A site made largely of loops and strands poses a chemical problem: a binder must cover exposed nonpolar side chains while providing partners for the polar groups that it takes out of water. The target here was a Streptomyces protein of peptidase inhibitor family I36, possibly a single domain of it, and the binder was a 69-residue miniprotein. All structures and outcomes below were predicted by a computational model, and none was tested experimentally.

Target sequence: MAGPATADSSGASAAECPPGGSLCLYEGTDFTGERFTVSSLGPGGVCVSLVDHGWGDRARSAINTHSGHAAMFLNDDCLGGPYQVPGNSSLADFGSFVPKSVWVPAD

Starting binder: LIRVTLVARRISPKVVAAEHDGGAIFVEGDEAWLLMTDRRNYRAKRITIHRLSDDEIEADVEFEPIGPQ

Computed backbone of the complex, before any changes:
Amino acid sequence: MAGPATADSSGASAAECPPGGSLCLYEGTDFTGERFTVSSLGPGGVCVSLVDHGWGDRARSAINTHSGHAAMFLNDDCLGGPYQVPGNSSLADFGSFVPKSVWVPAD
Amino acid sequence: LIRVTLVARRISPKVVAAEHDGGAIFVEGDEAWLLMTDRRNYRAKRITIHRLSDDEIEADVEFEPIGPQ
């Protein structure tokens, strides 16, 4: 089973992603719209269902402030070949990819 | 390619994962993918798993050159 994680859609700060270990998903491209933020709280990486948090198929861009790579999956439960968001980087436009789950590293 | 043996953990009902050097390997049934350190590729690379258990993955992993120059 996945370890503990924090997932939070509060605070509609479209531009700012917390430094040092967050995956920020944005409703719009280019980091616009509502933000949903994911971090692992435990010693290992964690799979988080976006569907369970009302964020399935909603994200269109992401910022990753973890040092390690994060993964986005088309299916819930981290199923399918993932798209990655490189550590300390961002992806301004997912194109046709719309995630239902993510995995974030523990870092 | 370097063969690595990594501590793995089940992260969902059908997926086992291991972290390695800033990236990760995901195994779902007969399929496995590597999150690469190469920032130029957004789709995870499909890889071959030599051995899998609930707590260990053995795989061949390509290393990237040290970061962007």
């Amino acid at each position: 089973m996945a370890g503990p994680a924090t997932a939070d859609s509060s605070g509609a700060s479209a531009a700012e992603c917390p430094p040092g270990g967050s995956l920020c998903l944005y409703e719009g491209t280019d980091f616009t719209g509502e933000r949903f933020t994911v971090s692992s709280l435990g010693p290992g990486g964690v799979c988080v269902s976006l569907v369970d948090h009302g964020w399935g198929d909603r994200a269109r861009s992401a910022i990753n402030t973890h040092s390690g790579h994060a993964a986005m999956f088309l299916n819930d439960d981290c199923l399918g070949g993932p798209y990655q968001v490189p550590g300390n980087s961002s992806l301004a436009d997912f194109g046709s990819f719309v995630p239902k789950s993510v995995w974030v590293p523990a870092d | 390619l370097i063969r690595v043996t990594l501590v793995a953990r089940r992260i969902s009902p059908k997926v086992v994962a291991a972290e390695h050097d800033g990236g990760a390997i995901f195994v779902e049934g007969d399929e496995a993918w590597l999150l690469m350190t190469d920032r130029r590729n957004y789709r995870a690379k499909r890889i071959t798993i030599h051995r899998l258990s609930d707590d260990e993955i053995e795989a061949d992993v390509e290393f990237e050159p040290i970061g962007p120059q």

Each mutant was made from, and compared with, the best binder so far, called the template. All changes were in the binder.

## Mutant 1: positions 12 and 36

Ser12→Asn with Met36→Asp gave a large predicted loss. In the template, Ser12 of the first strand lay against the target's Asp77 and hydrogen-bonded to its backbone, while Met36 of the fourth strand bonded through its own backbone to the target's His69. The mutant could not be placed reliably. A longer side chain at 12 or a new charge at 36 may have been responsible.

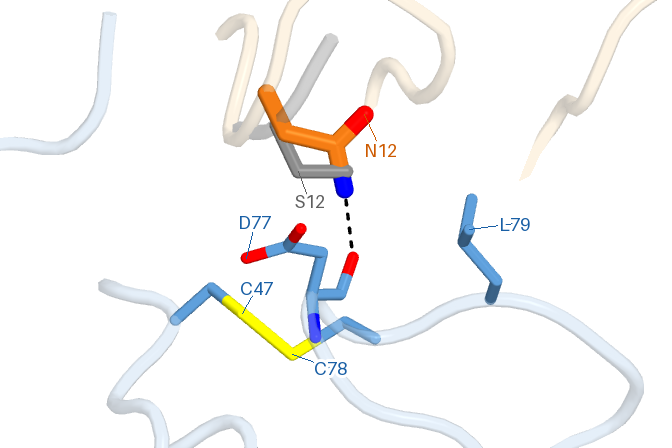
Ser12→Asn near the target's Asp77, Cys78 and Leu79, with the old side chain gray, the new one orange and target residues blue. Dashes in these pictures mark polar contacts in a single prediction; the text goes by what most predictions agree on, which may be fewer bonds.

## Mutant 2: positions 36 and 61

The calculation favored Met36→Tyr with Val61→Ala, and this mutant became the template. Tyr36 kept the backbone hydrogen bond to the target's His69, and position 61, in the sixth strand, made no lasting contact before or after. The contacts did not explain the gain.

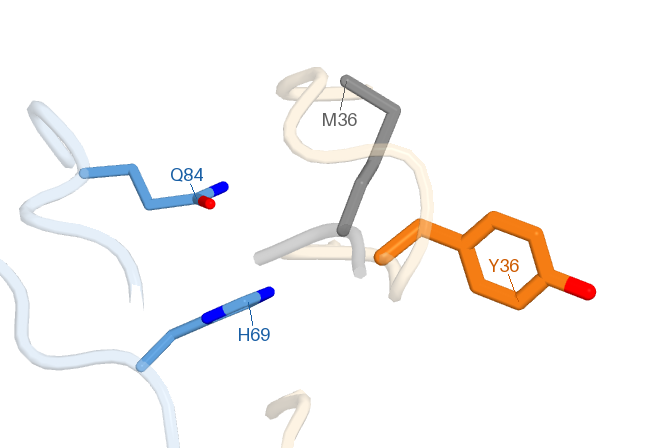
Met36→Tyr with the target's His69 and Gln84.

## Mutant 3: position 39

Arg39→Ala was expected to be a much weaker binder. Arg39, in the fifth strand, had rested on the target's Pro86, and without it no dependable binding mode emerged. Arginine offers a long hydrocarbon stem as well as a charge, and alanine presumably could not reach the proline ring.

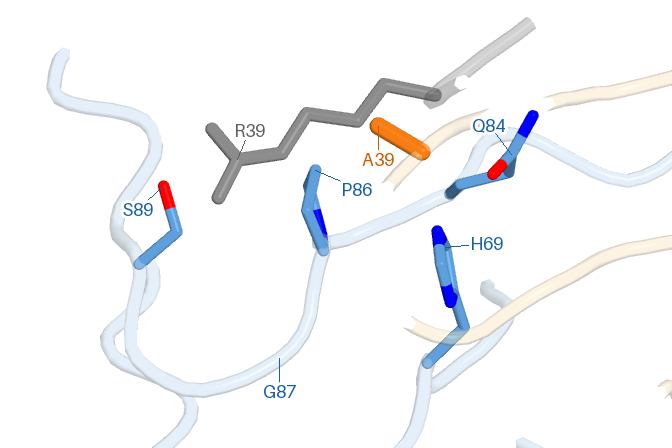
Arg39→Ala with the target's Gln84, Pro86 and Gly87.

## Mutant 4: positions 9 and 39

Arg9→Tyr with Arg39→Gly was strongly disfavored by the calculation. The arginines had touched the target's Gly44 and Pro86, respectively, and the mutant's position on the target was uncertain. Because shortening residue 39 had already been costly alone, the result said little about tyrosine at 9.

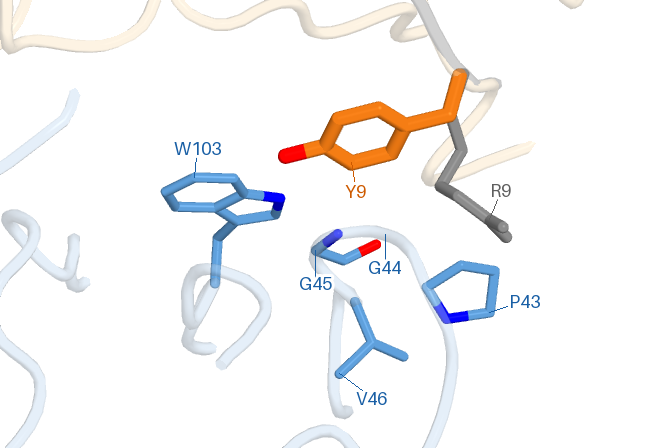
Arg9→Tyr laid onto the template's pose, near the target's Gly44, Gly45 and Trp103.

## Mutant 5: position 36

Tyr36→Ala produced a predicted gain and was carried forward. The hydrogen bond to the target's His69 survived, as a bond made by the backbone can when the side chain shrinks. Elsewhere, binder Pro13 and Val15 settled against the target's Asp77 and Leu79, while Arg9, Glu19 and Leu35 lost their respective contacts with the target's Gly44, Gly45 and His69. The ring was evidently dispensable, and its removal may have let the binder seat differently.

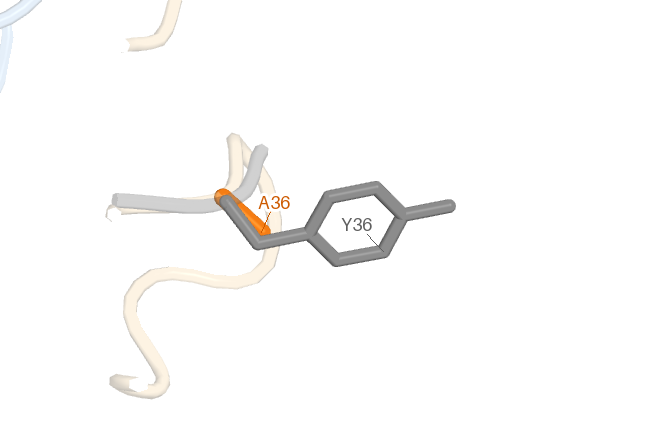
Tyr36→Ala, with no target residue close enough to be drawn.

## Mutant 6: position 11

For Ile11→Ala the model predicted a loss. Ile11, in the first strand, had packed against the target's Cys47, Cys78 and Trp103, a nonpolar patch of sulfur atoms and an indole ring. Alanine only grazed the area, and binder Pro13 left the target's Asp77. New contacts elsewhere, including binder Ala17 on the target's Trp103, apparently did not compensate for the underfilled patch.

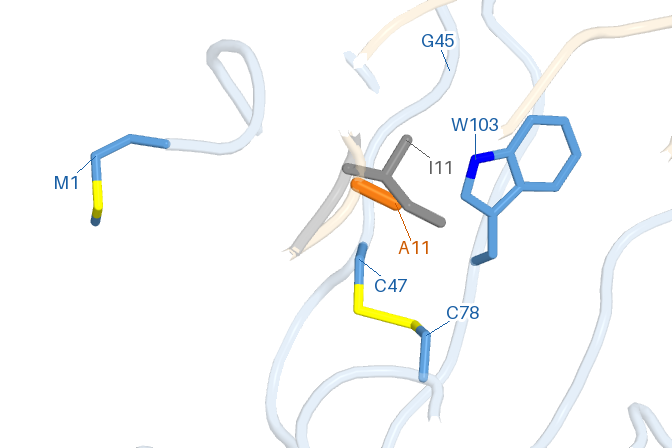
Ile11→Ala with the target's Cys47, Cys78 and Trp103.

## Mutant 7: positions 15 and 69

A large predicted loss followed Val15→Leu with Gln69→Arg. Residue 15, in the second strand, switched from the target's Leu79 to Cys78. Binder residue 69, previously without a regular partner, hydrogen-bonded to the backbone of the target's Pro82, but binder Trp33 lost touch with the target's Gly80. The added bond may have come at the expense of packing, although neither change was tested alone.

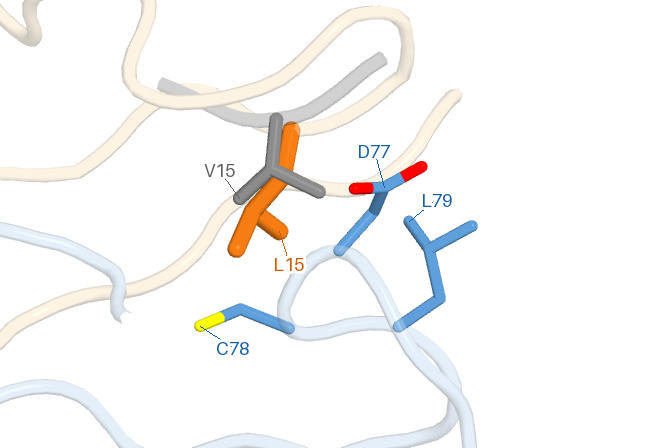
Val15→Leu with the target's Asp77, Cys78 and Leu79.

## Mutant 8: positions 26 and 33

Phe26→Tyr with Trp33→Tyr was heavily disfavored by the calculation. Phe26, in the third strand, had sat among the target's Ala71, Phe73, Pro82 and Trp103. Trp33, in the fourth, had covered the target's Gly80, Gly81 and Pro82, where glycines let a flat ring approach the backbone. No reliable complex was predicted. Burying a hydroxyl at 26, shrinking the ring at 33, or both could account for this.

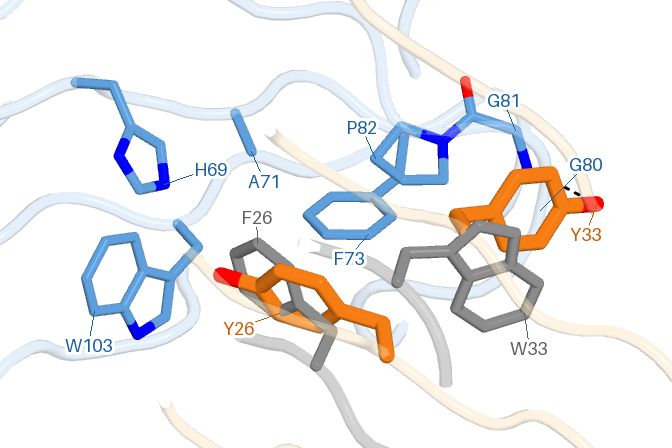
Phe26→Tyr and Trp33→Tyr with the target's Ala71, Phe73, Gly80, Gly81, Pro82 and Trp103.

## Mutant 9: position 11

With Ile11→Tyr, binding was expected to be far weaker. The packing of isoleucine against the target's Cys47, Cys78 and Trp103 gave way to an uncertain pose. Taken with the alanine result, this suggested a space that needed filling but could not hold a long, rigid ring with a polar tip.

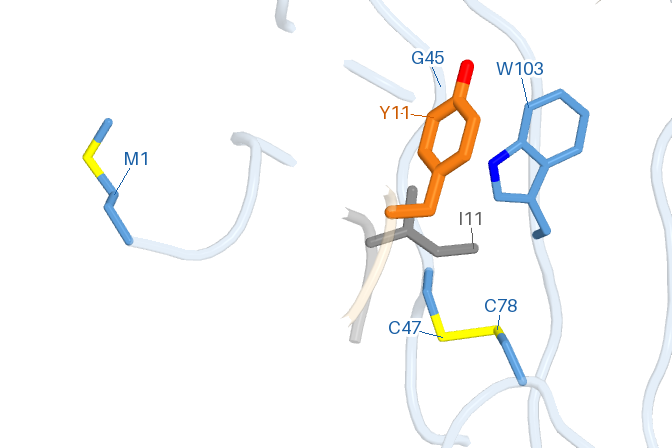
Ile11→Tyr with the target's Cys47, Cys78 and Trp103.

## Mutant 10: positions 14 and 40

Lys14→Leu with Arg40→Glu brought a steep predicted loss. In the loop at 14, leucine touched the target's Leu79 just as lysine had. Arg40 had only brushed the target's Gln84, and glutamate made no lasting contact. Despite some new contacts elsewhere, binder Val15 left the target's Leu79, and Glu19 and Asn41 lost hydrogen bonds to the target's Ala106 and Gln84. Both changes made the binder more negative, which may have suited this acidic target poorly.

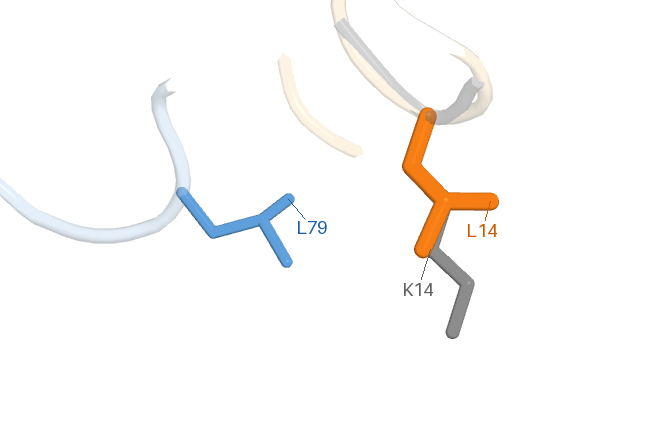
Lys14→Leu beside the target's Leu79.

## Mutant 11: positions 11 and 37

The calculation disfavored Ile11→Val with Thr37→Asn. Valine kept the target's Cys47 and Trp103 but no longer reached Cys78, and loop residue 37 stayed at the fringe of the target's His69. Binder Pro13 and Val15 lost their packing, and Leu35 traded the target's Gln84 for Ala71. Although binder Asn41 gained a bond to the backbone of the target's Pro82, this mutant alone could not show which change was costly.

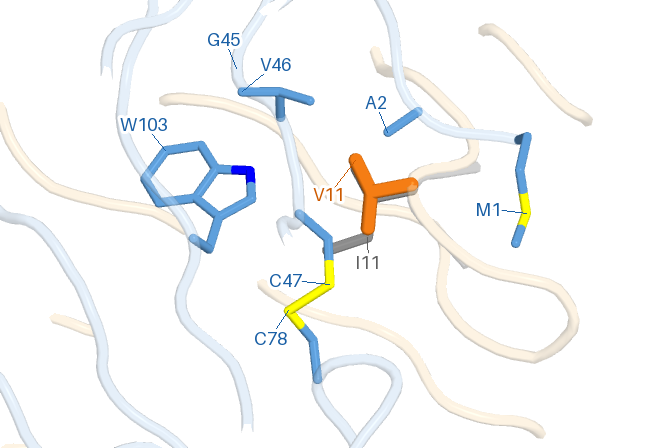
Ile11→Val with the target's Cys47, Cys78 and Trp103.

## Mutant 12: positions 28 and 35

Glu28→Asp with Leu35→Phe was expected to bind much more weakly. Glu28, in the third strand, had lain along the target's Leu79 and hydrogen-bonded to the backbone of Gly80, while Leu35 had packed on the target's Pro82 and Gln84. The model found no convincing arrangement for the mutant. Aspartate may have been too short for the bond, or phenylalanine too bulky for the space.

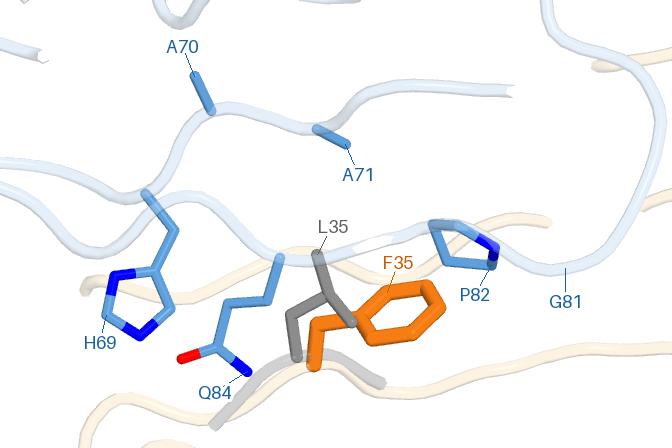
Leu35→Phe laid onto the template's pose, near the target's Ala71, Pro82 and Gln84.

## Mutant 13: positions 22 and 28

Gly22→Tyr with Glu28→His caused a large predicted loss. Gly22, in a loop, had made a main-chain hydrogen bond with the target's His69, and Glu28 had engaged the target's Leu79 and Gly80. Again the pose was unreliable. Glycine permits close approaches and backbone angles that tyrosine may not have matched, but the loss of glutamate was an equally plausible cause.

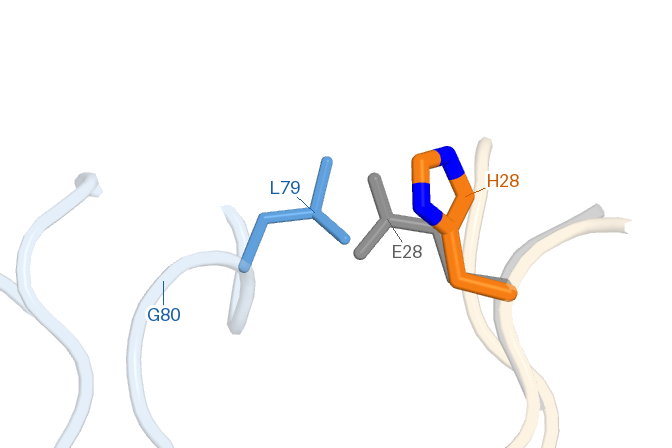
Glu28→His with the target's Leu79 and Gly80.

## Mutant 14: positions 14 and 28

Lys14→Asn with Glu28→Ser was disfavored by the calculation. Both shorter side chains only skimmed the target's Leu79, the bond to its Gly80 disappeared, and binder Pro13 left the target's Asp77. The stems of lysine and glutamate had probably served as nonpolar packing around the leucine.

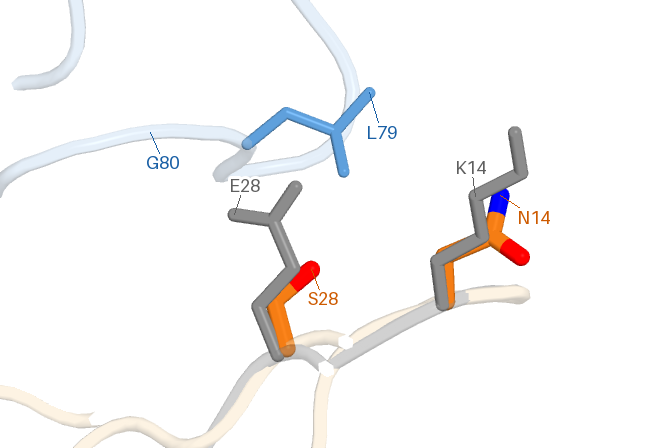
Glu28→Ser and Lys14→Asn with the target's Leu79 and Gly80.

## Mutant 15: positions 19 and 24

The predicted loss for Glu19→Asp with Ala24→Pro was large. Glu19, in the second strand, had packed on the target's Trp103 and Pro105 and bonded to the backbone of Ala106. Aspartate had the same charge but held none of these contacts. Pro24 touched the target's His69 as well as Trp103, yet binder Gly22 lost its bond to His69. Proline lacks an amide hydrogen and may have distorted the third strand.

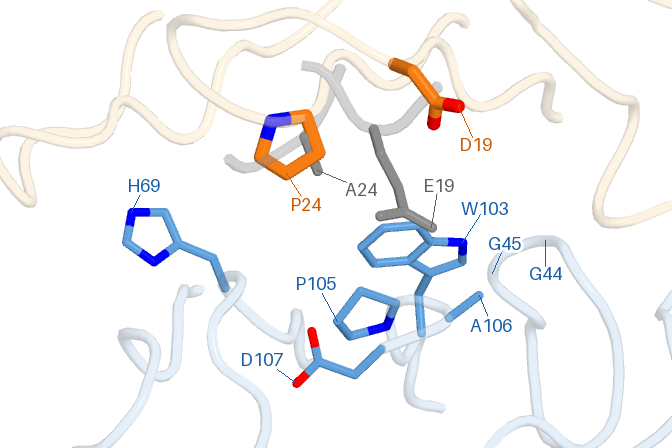
Glu19→Asp and Ala24→Pro with the target's His69, Trp103, Pro105 and Ala106.

## Mutant 16: position 37

Thr37→Gln was expected to be a weaker binder. Both residues made only glancing contact with the target's His69, so the direct contacts offered no explanation. Binder Val15 left the target's Leu79, while Arg9, Glu19 and Leu35 regained contacts seen in the starting design, hinting that this loop influenced how the whole binder sat.

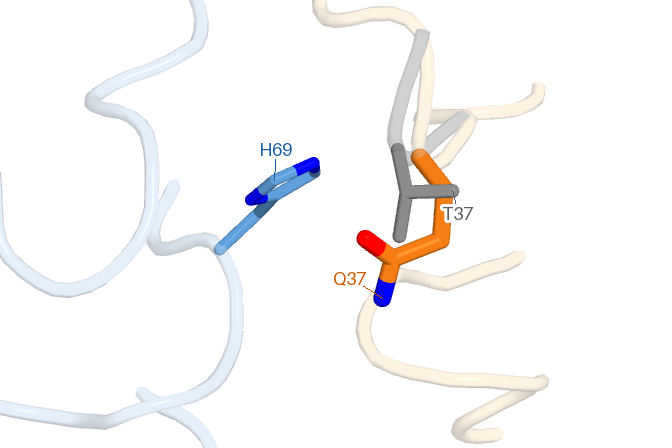
Thr37→Gln beside the target's His69.

## Mutant 17: positions 19 and 22

The calculation strongly disfavored Glu19→Tyr with Gly22→Pro. Tyrosine still packed on the target's Trp103 and Pro105 but made no bond to Ala106, while Pro22 retained the main-chain bond to the target's His69. Binder Leu35 and Arg39 picked up contacts, whereas Pro13 and Val15 lost theirs. Either the missing bond or a stiffer loop could have been at fault.

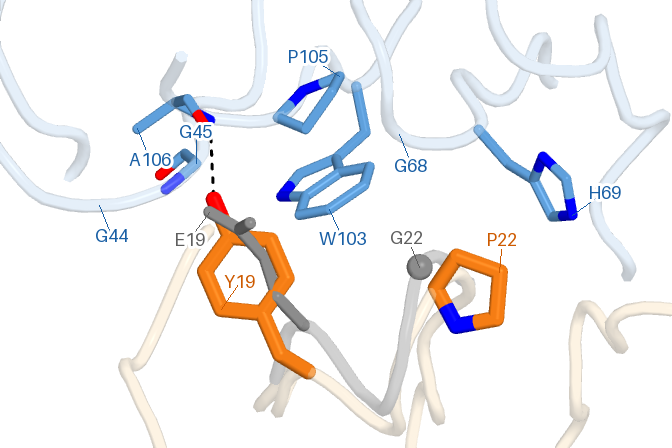
Glu19→Tyr and Gly22→Pro with the target's His69, Trp103, Pro105 and Ala106.

## Mutant 18: positions 19 and 28

Glu19→Ser with Glu28→Tyr led to a predicted loss. Serine scarcely reached the target's Trp103 and Pro105, tyrosine found no regular partner, and the bonds to the target's Ala106 and Gly80 were gone. Binder Trp33 also lifted from the target's Gly80 and Gly81, though Arg39 gained a bond to the target's Ser89. The glutamates seemed useful for combining reach with a hydrogen-bonding tip.

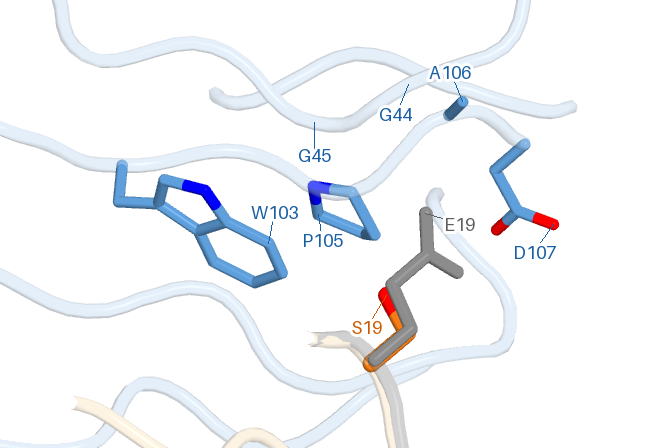
Glu19→Ser with the target's Trp103, Pro105 and Ala106.

## Mutant 19: positions 11 and 37

Ile11→Val with Thr37→Ser was expected to be a stronger binder and became the template. Valine again packed on the target's Cys47 and Trp103 without Cys78, and serine only brushed the target's His69. Binder Ala17 now met the target's Trp103, and Arg39 bonded to the backbone of the target's Gly87. This mutant differed from mutant 11 only at 37, so serine was favored over asparagine there, perhaps because a small side chain suited the loop. Whether valine itself improved on isoleucine remained open.

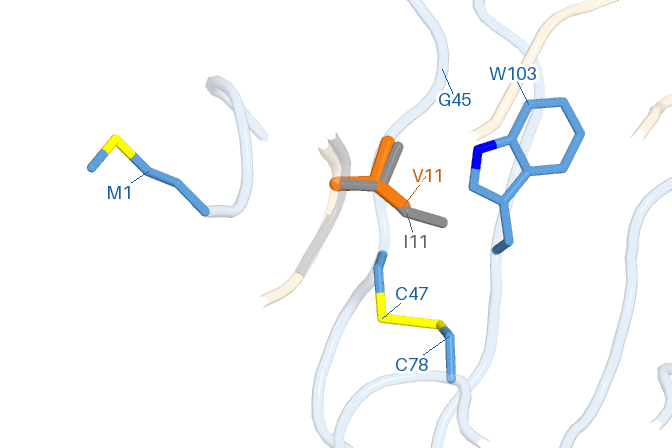
Ile11→Val with the target's Cys47, Cys78 and Trp103.

## What the predictions favor

Mutant 19 was the best design overall, with a confidently modelled interface and a large predicted gain over the start. It carried Ile11→Val, Met36→Ala, Thr37→Ser and Val61→Ala.

Final binder: LIRVTLVARRVSPKVVAAEHDGGAIFVEGDEAWLLASDRRNYRAKRITIHRLSDDEIEADAEFEPIGPQ

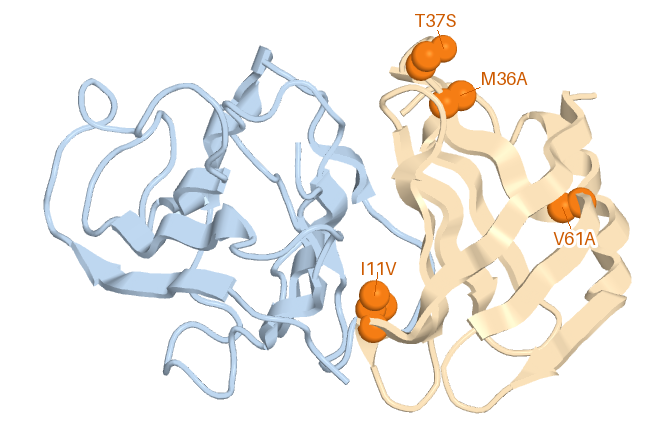
The final complex, with the target pale blue, the binder pale orange and side chains that differ from the start as orange spheres.

The predictions favored nonpolar cover for the target's Trp103 and its surroundings: a medium, branched side chain at binder position 11, alanines at 17 and 24, and Phe26. Trp33 and Leu35 covered the surface around the target's Pro82, and Ser12 through Val15 followed its Asp77–Leu79 loop. Long polar side chains supplied both packing and hydrogen bonds, with Glu19 reaching the target's Ala106, Glu28 its Gly80, and Arg39 its Pro86 and Gly87. The target's His69 was held through the binder's backbone at 22 and 36, and small residues were favored at 36 and 37.

The clearest changes to avoid, each disfavored on its own, were alanine or tyrosine at 11, alanine at 39 and glutamine at 37. On the less certain evidence of paired changes, the predictions also favored keeping Gly22, Phe26, Trp33 and the full length of Glu19 and Glu28, and avoiding proline at 24 or added negative charge.